Client: The target is a bacterial UbiD family decarboxylase: MKLFQKLKETEDPVKRRALFVALLSGECEKTCGEMPIVVGGEALEIYTQGGYTTGDIDLKGPKDCMEGILKEWGFSKKGRLWFNPDLDIYIDWLGAELDEGPEAAKRTNTVVLDKDLTIRIISVEDLIIDRLNAAKWWKDTDSLMWAEVLVRVKEATGQEIDVEYLRKRATQEGLEELLQKVLKDR

The starting design is a 63-residue minibinder: MSLVDKIVERTKELVKFAREAIKSGKFELLFASSEDENKVFVMIKDKEDGKIYLVLSDIPKKR

Structure prediction before any mutation:
């Protein structure tokens, strides 16, 4: 069976990236017992179902395992970027573990795309903090807007927002003022 | 109307349809988006297994 048959048939780049991550995650779990974690812009793309779109798949996870699989799958490497232009897939490996620490790792979500096609993804709360970090420390002004989108979507869907956790994380990372801006209507 | 406001208002509109589809109380609604005028894409969390599922649903026609 061709591993990439379904991927080649998927024309929507948002769906293609998610499907690819699920394929990589399944192979990582089988090979080394761990799944990569979707973070950054790819996580935002998934949680907004393409409201935000990314150029790269931002991942954390077991470096040697992921790189071995990517090499076997015909990806080339340039710096930390792995790419396969035939598949139109670009991967940015950002580290072994979530920068936010072990509580963030416990908060990760599992997204099921289909039978045996799953993705491990950063929590929405930790993604909000990630976007505030981008806005403050890397001067990515659009990231403040996307943090607000994530908050307002949780409200619109009736989800509870873990404000205590957000404030704890914001205090630890010097983001209190930006978090207050995003939560101002609360 | 800001981009944030547009996204939020669209989400609220689609949530109405998604809640009708999630009648059992077994699922938490996480997101809804429109793939086209007849379909809503729904992201739900199964409260029993804690996993997130992506579901395509029909948008009920209203007059």
């Amino acid at each position: 069976m061709k591993l990439f048959q379904k991927l080649k048939e998927t024309e929507d780049p948002v769906k293609r990236r998610a499907l690819f991550v699920a394929l990589l995650s399944g192979e990582c779990e089988k090979t080394c017992g761990e799944m990569p974690i979707v973070v950054g812009g790819e996580a935002l793309e998934i949680y907004t179902q393409g409201g935000y779109t990314t150029g790269d798949i931002d991942l954390k996870g077991p470096k040697d395992c992921m790189e071995g699989i990517l090499k076997e799958w015909g990806f080339s490497k340039k710096g930390r970027l792995w790419f396969n232009p035939d598949l139109d897939i670009y991967i940015d490996w950002l580290g072994a573990e979530l920068d936010e620490g072990p509580e963030a790792a416990k908060r990760t979500n599992t997204v099921v795309l289909d039978k045996d096609l799953t993705i491990r993804i950063i929590s929405v709360e930790d993604l909000i903090i990630d976007r505030l970090n981008a806005a403050k420390w890397w001067k990515d002004t659009d990231s403040l807007m996307w943090a607000e989108v994530l908050v307002r979507v949780k409200e619109a869907t009736g989800q509870e927002i873990d404000v205590e956790y957000l404030r704890k994380r914001a205090t630890q990372e010097g983001l209190e003022e930006l978090l207050q801006k995003v939560l101002k209507d609360r | 109307m800001s981009l944030v406001d547009k996204i939020v208002e669209r989400t609220k509109e689609l949530v109405k349809f998604a809640r009708e589809a999630i009648k059992s109380g077994k699922f938490e609604l996480l997101f809804a988006s429109s793939e086209d005028e007849n379909k809503v894409f729904v992201m739900i969390k199964d409260k029993e297994d804690g996993k997130i599922y992506l579901v395509l649903s029909d948008i009920p026609k209203k007059r």

Where do they meet?

Consultant: The binder's helix lies against the target helix spanning M145 to T157. Its first two strands reach the target's I46 to Q49, K15 and Q159, and its third pairs with the target strand N109 to L113. All structures and binding changes here come from a model's predictions, not measurements.

Client: What does the first round, I52Y, do?

Consultant: It is predicted to impair binding. On the third strand, I52 packs against the target's N109 and V111 and makes backbone hydrogen bonds with T110 and V112. The variant has no reliable pose, perhaps because a large ring fits poorly beside the paired strands.

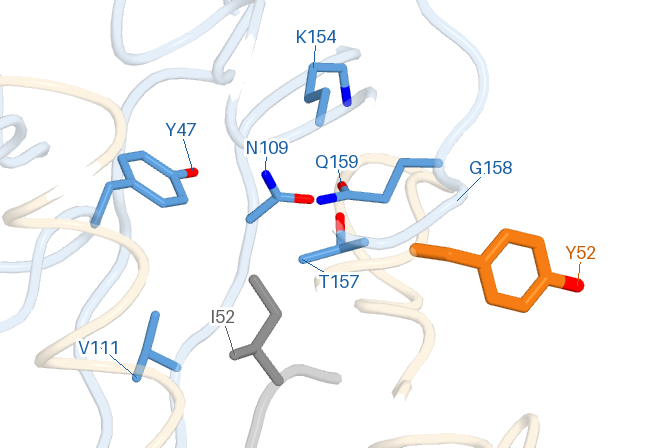
I52Y overlaid on the earlier pose near target N109 and V111, with the old side chain gray, the new orange and target residues blue. Each close-up shows one of several predicted models, with close polar atoms joined by dashes; the text follows the consensus of the predictions, so the two can differ.

Client: And R19K, in the helix?

Consultant: Predicted binding is essentially unchanged. R19 only grazes the target's A156 to G158, and lysine makes no lasting contact, so little seems at stake. The starting design stays.

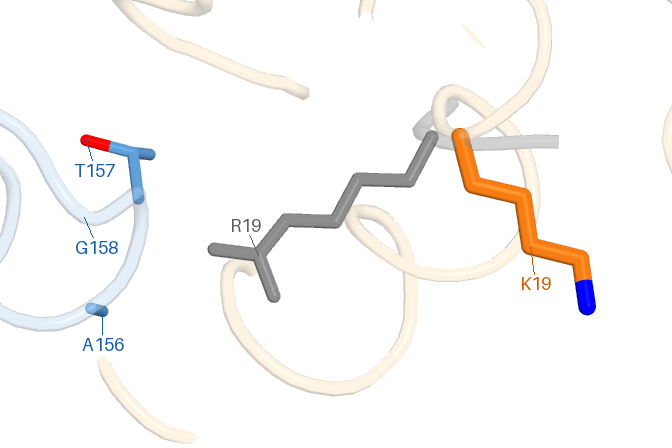
R19K beside target A156, T157 and G158.

Client: How does V4D fare?

Consultant: It is a poorer predicted binder. V4, early in the helix, nestles among the target's M145, E148, V149 and R152. With aspartate, the model cannot place the binder confidently. Burying a negative charge near E148 is probably costly.

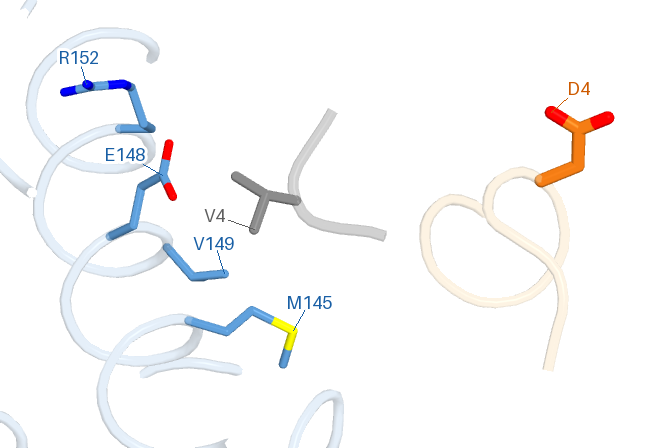
V4D overlaid on the earlier pose at target M145, E148, V149 and R152.

Client: What about L30F, on the first strand?

Consultant: It leaves predicted binding about level and is not kept. Leucine touches the target's Q159 and bonds to it through the backbone. Phenylalanine rests on target V124 instead, while binder L29 takes over the bond, which may compensate.

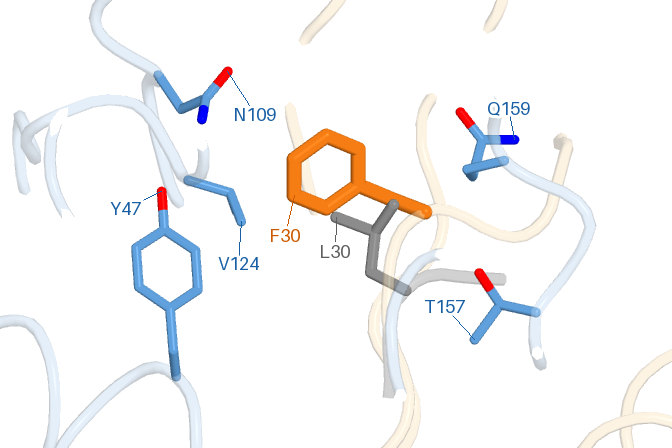
L30F with target V124 and Q159.

Client: And K45E/I52L together?

Consultant: The pair is predicted to impair binding. K45, on the second strand, only brushes the target's N109, whereas I52 sits in the strand pairing. No dependable pose emerges, and this round cannot separate the two mutations.

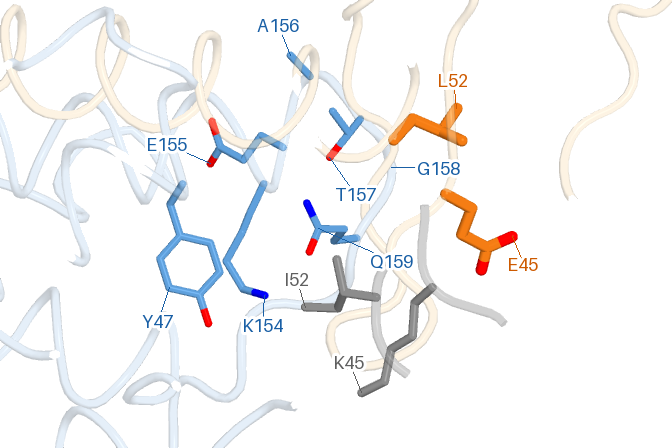
K45E/I52L overlaid on the earlier pose, with target Y47 and K154 to Q159.

Client: What happens with K12Q/K45E?

Consultant: This is a poorer predicted binder, with an uncertain placement. In the starting helix, K12 lies against the target's A156. Both this pair and the previous one contain K45E, which makes it a suspect without proving anything.

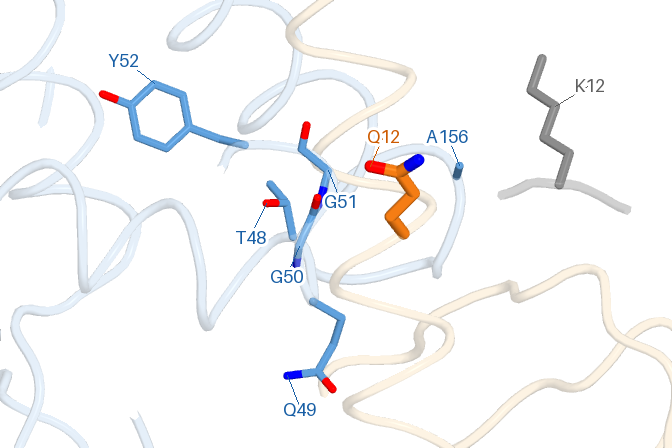
K12Q/K45E overlaid on the earlier pose, showing position 12, target A156 and target T48 to Y52.

Client: And K12L/R19E?

Consultant: Predicted binding hardly moves, so neither is kept. Leucine maintains the packing on the target's A156, and glutamate loses R19's faint contact. Binder E28 gains a salt bridge to target K154, while L30 lets go of Q159. Neither positive charge appears essential.

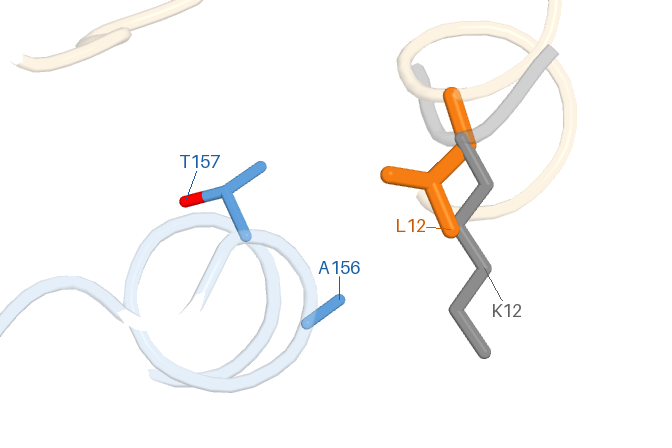
K12L/R19E, showing position 12 near target A156 and T157.

Client: What does F41R do on the second strand?

Consultant: It gives a better predicted binder and becomes the best design so far. Phenylalanine packs on the target's Q49, while arginine sits near the target's K15, a normally unfavorable meeting of like charges. Binder K45 gains a hydrogen bond to target N109, but V15 and L54 lose packing. These contacts do not clearly explain the gain.

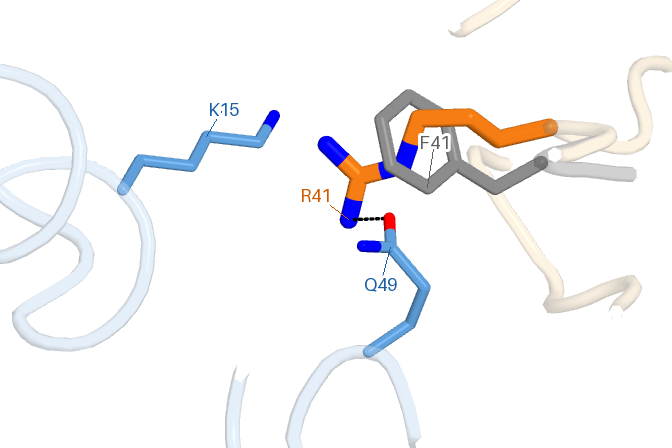
F41R near target K15 and Q49.

Client: What if F31W is added to that?

Consultant: It is predicted to improve binding greatly, and the best design so far now carries F41R/F31W. Tryptophan, on the first strand, retains phenylalanine's packing against the target's T48, Q49 and V153. It adds a hydrogen bond to the T48 backbone, and its own backbone bonds to Q49. The ring NH, which phenylalanine lacks, likely suits this partly polar site. Binder T11 and V15 also settle against the target helix, although K45 loses its bond to N109.

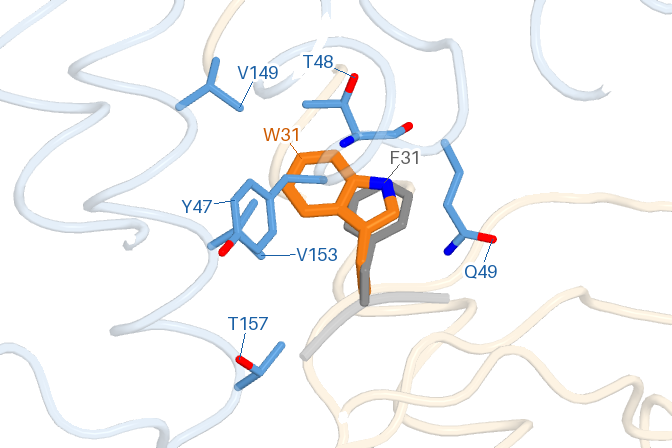
F31W among target Y47, T48, Q49 and V153.

Client: And L30Y, next door?

Consultant: That is a far poorer predicted binder. Leucine's contacts with the target's Q159 give way to an unreliable pose. Since phenylalanine is tolerated here, the extra hydroxyl may be to blame. However, L30F is in the starting design, so the ring might instead conflict with the mutations kept since.

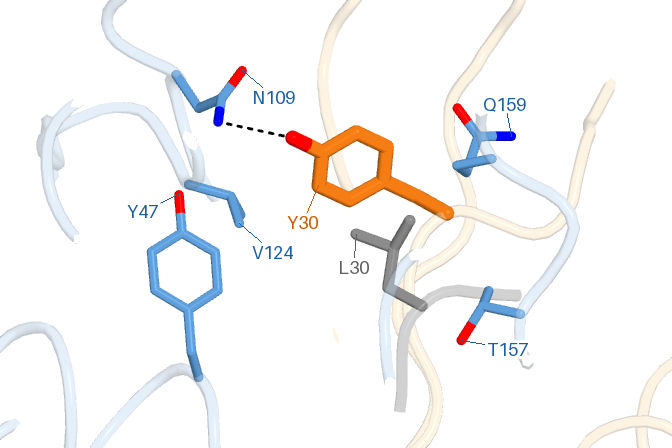
L30Y with target Y47, V124 and Q159.

Client: How does K45E do alone?

Consultant: It is predicted to impair binding severely, leaving no trustworthy pose. Lysine's slight contact with the target's N109 does not explain that; a wider charge effect or a role in the binder's fold is possible. K45E could therefore account for both earlier losses involving it, leaving I52L and K12Q unresolved.

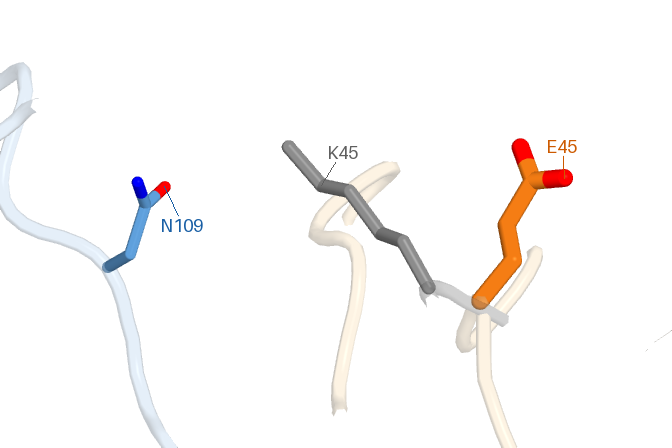
K45E beside target N109.

Client: What about V4G/V8D?

Consultant: The result is a much poorer predicted binder, with no settled placement. V4 covers the target patch around M145 and V149, and V8 leans on target R152. Glycine removes a side chain and tends to loosen helices, while aspartate replaces a nonpolar surface with charge. Either could be responsible.

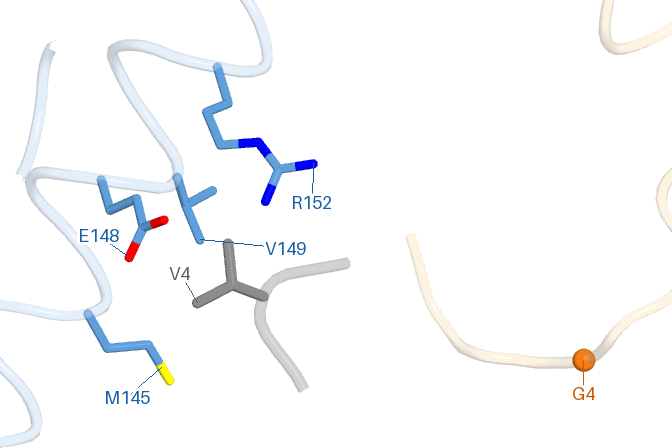
V4G/V8D overlaid on the earlier pose, showing position 4 with target M145, E148, V149 and R152.

Client: And L29I/V42T, on the first two strands?

Consultant: Together they are predicted to improve binding, so both join the best design so far. Isoleucine keeps leucine's backbone bond to the target's Q159, threonine loses valine's marginal touch on Q49, and binder L54 regains target L113. Both new residues favor strands, so they may steady the sheet, but neither can be credited alone.

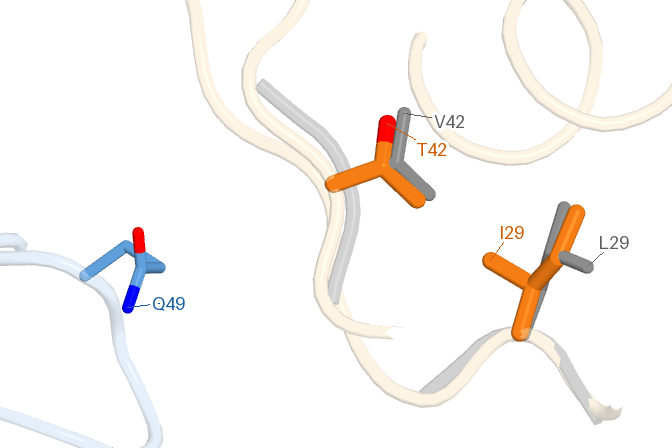
L29I/V42T with target Q49.

Client: What comes of V8R?

Consultant: It is predicted to impair binding sharply. Arginine still packs on the target's R152, as valine does, but puts two positive charges together. Binder V4 loses target M145, V15 loses T157, and I29 loses its bond to Q159. Repulsion or extra bulk plausibly shifts the helix.

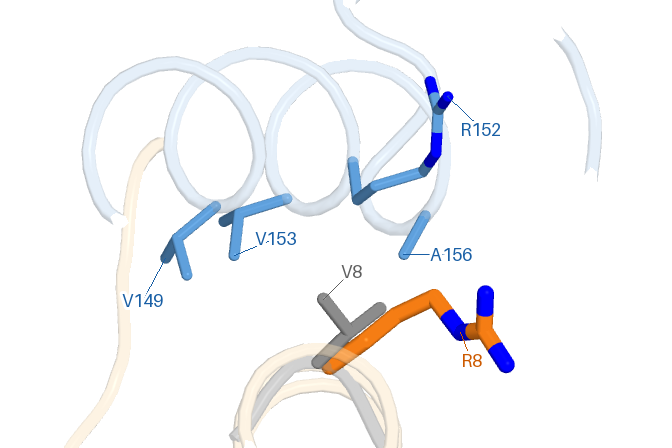
V8R near target V149, R152, V153 and A156.

Client: And M43V/K45I?

Consultant: This is a far poorer predicted binder, and its pose is uncertain. M43 reaches from the second strand to the target's I46, Y47 and Q49, which may be too far for valine. The pair also removes K45, with its light touch on target N109, so the cause is ambiguous.

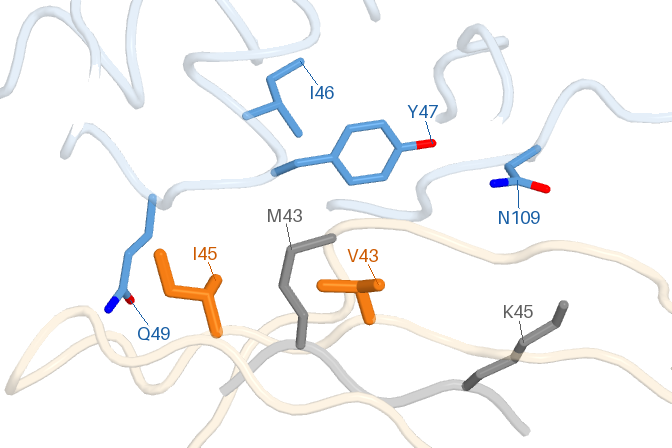
M43V/K45I with target I46, Y47, Q49 and N109.

Client: What does S33I do on the first strand?

Consultant: Predicted binding stays about the same, and it is not kept. Serine scarcely reaches the target's Q49, while isoleucine packs against it. Binder W31 loses that contact, though, and L54 trades target L113 for Q49, suggesting that packing is merely redistributed.

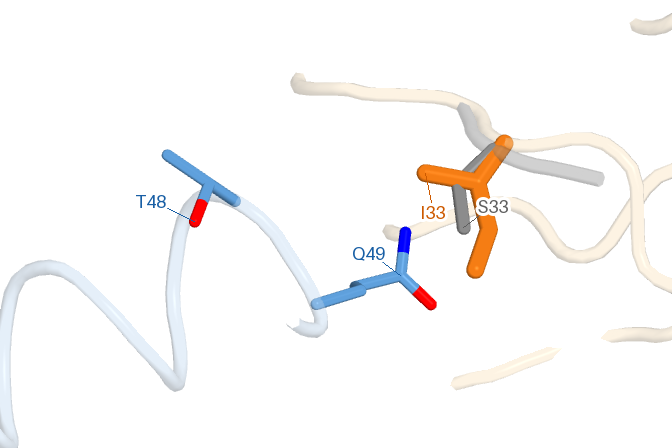
S33I beside target T48 and Q49.

Client: Which design comes out best overall?

Consultant: The one carrying L29I/F31W/F41R/V42T, a far better predicted binder than the start, with a confidently modelled interface: MSLVDKIVERTKELVKFAREAIKSGKFEILWASSEDENKVRTMIKDKEDGKIYLVLSDIPKKR

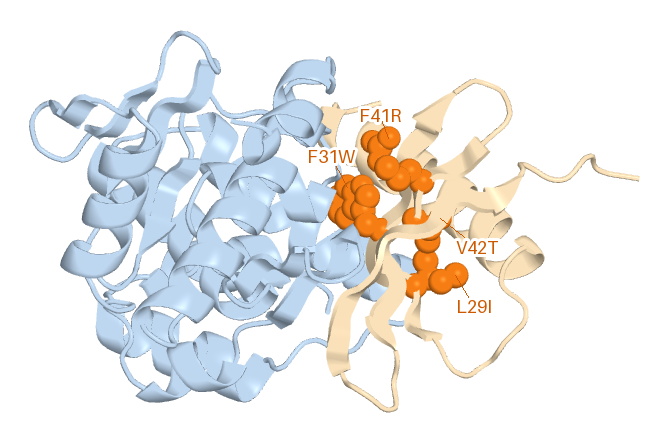
The final complex, with the target pale blue, the binder pale orange and side chains that differ from the start as orange spheres.

Client: So what does this target want from a binder?

Consultant: The predictions favor tryptophan at binder position 31, packing between the target's Y47 to Q49 segment and its V149 and V153, and hydrogen bonding to the T48 backbone. On the helix, they favor compact nonpolar residues at 4 and 8, against the target's M145, V149 and R152. They also favor isoleucine at 52, whose backbone pairs with the target strand.

Around those, the preferred design keeps M43 against the target's I46 and Y47, lysine at 45, and backbone bonds from 29 and 30 to target Q159. R41, which bonds to target Q49 in the final model, and the I29/T42 pair are favored for less certain reasons. Binder positions 12, 19 and 33 appear more forgiving.

The predictions argue against aspartate at 4, arginine at 8, glutamate at 45, and tyrosine at 30 or 52.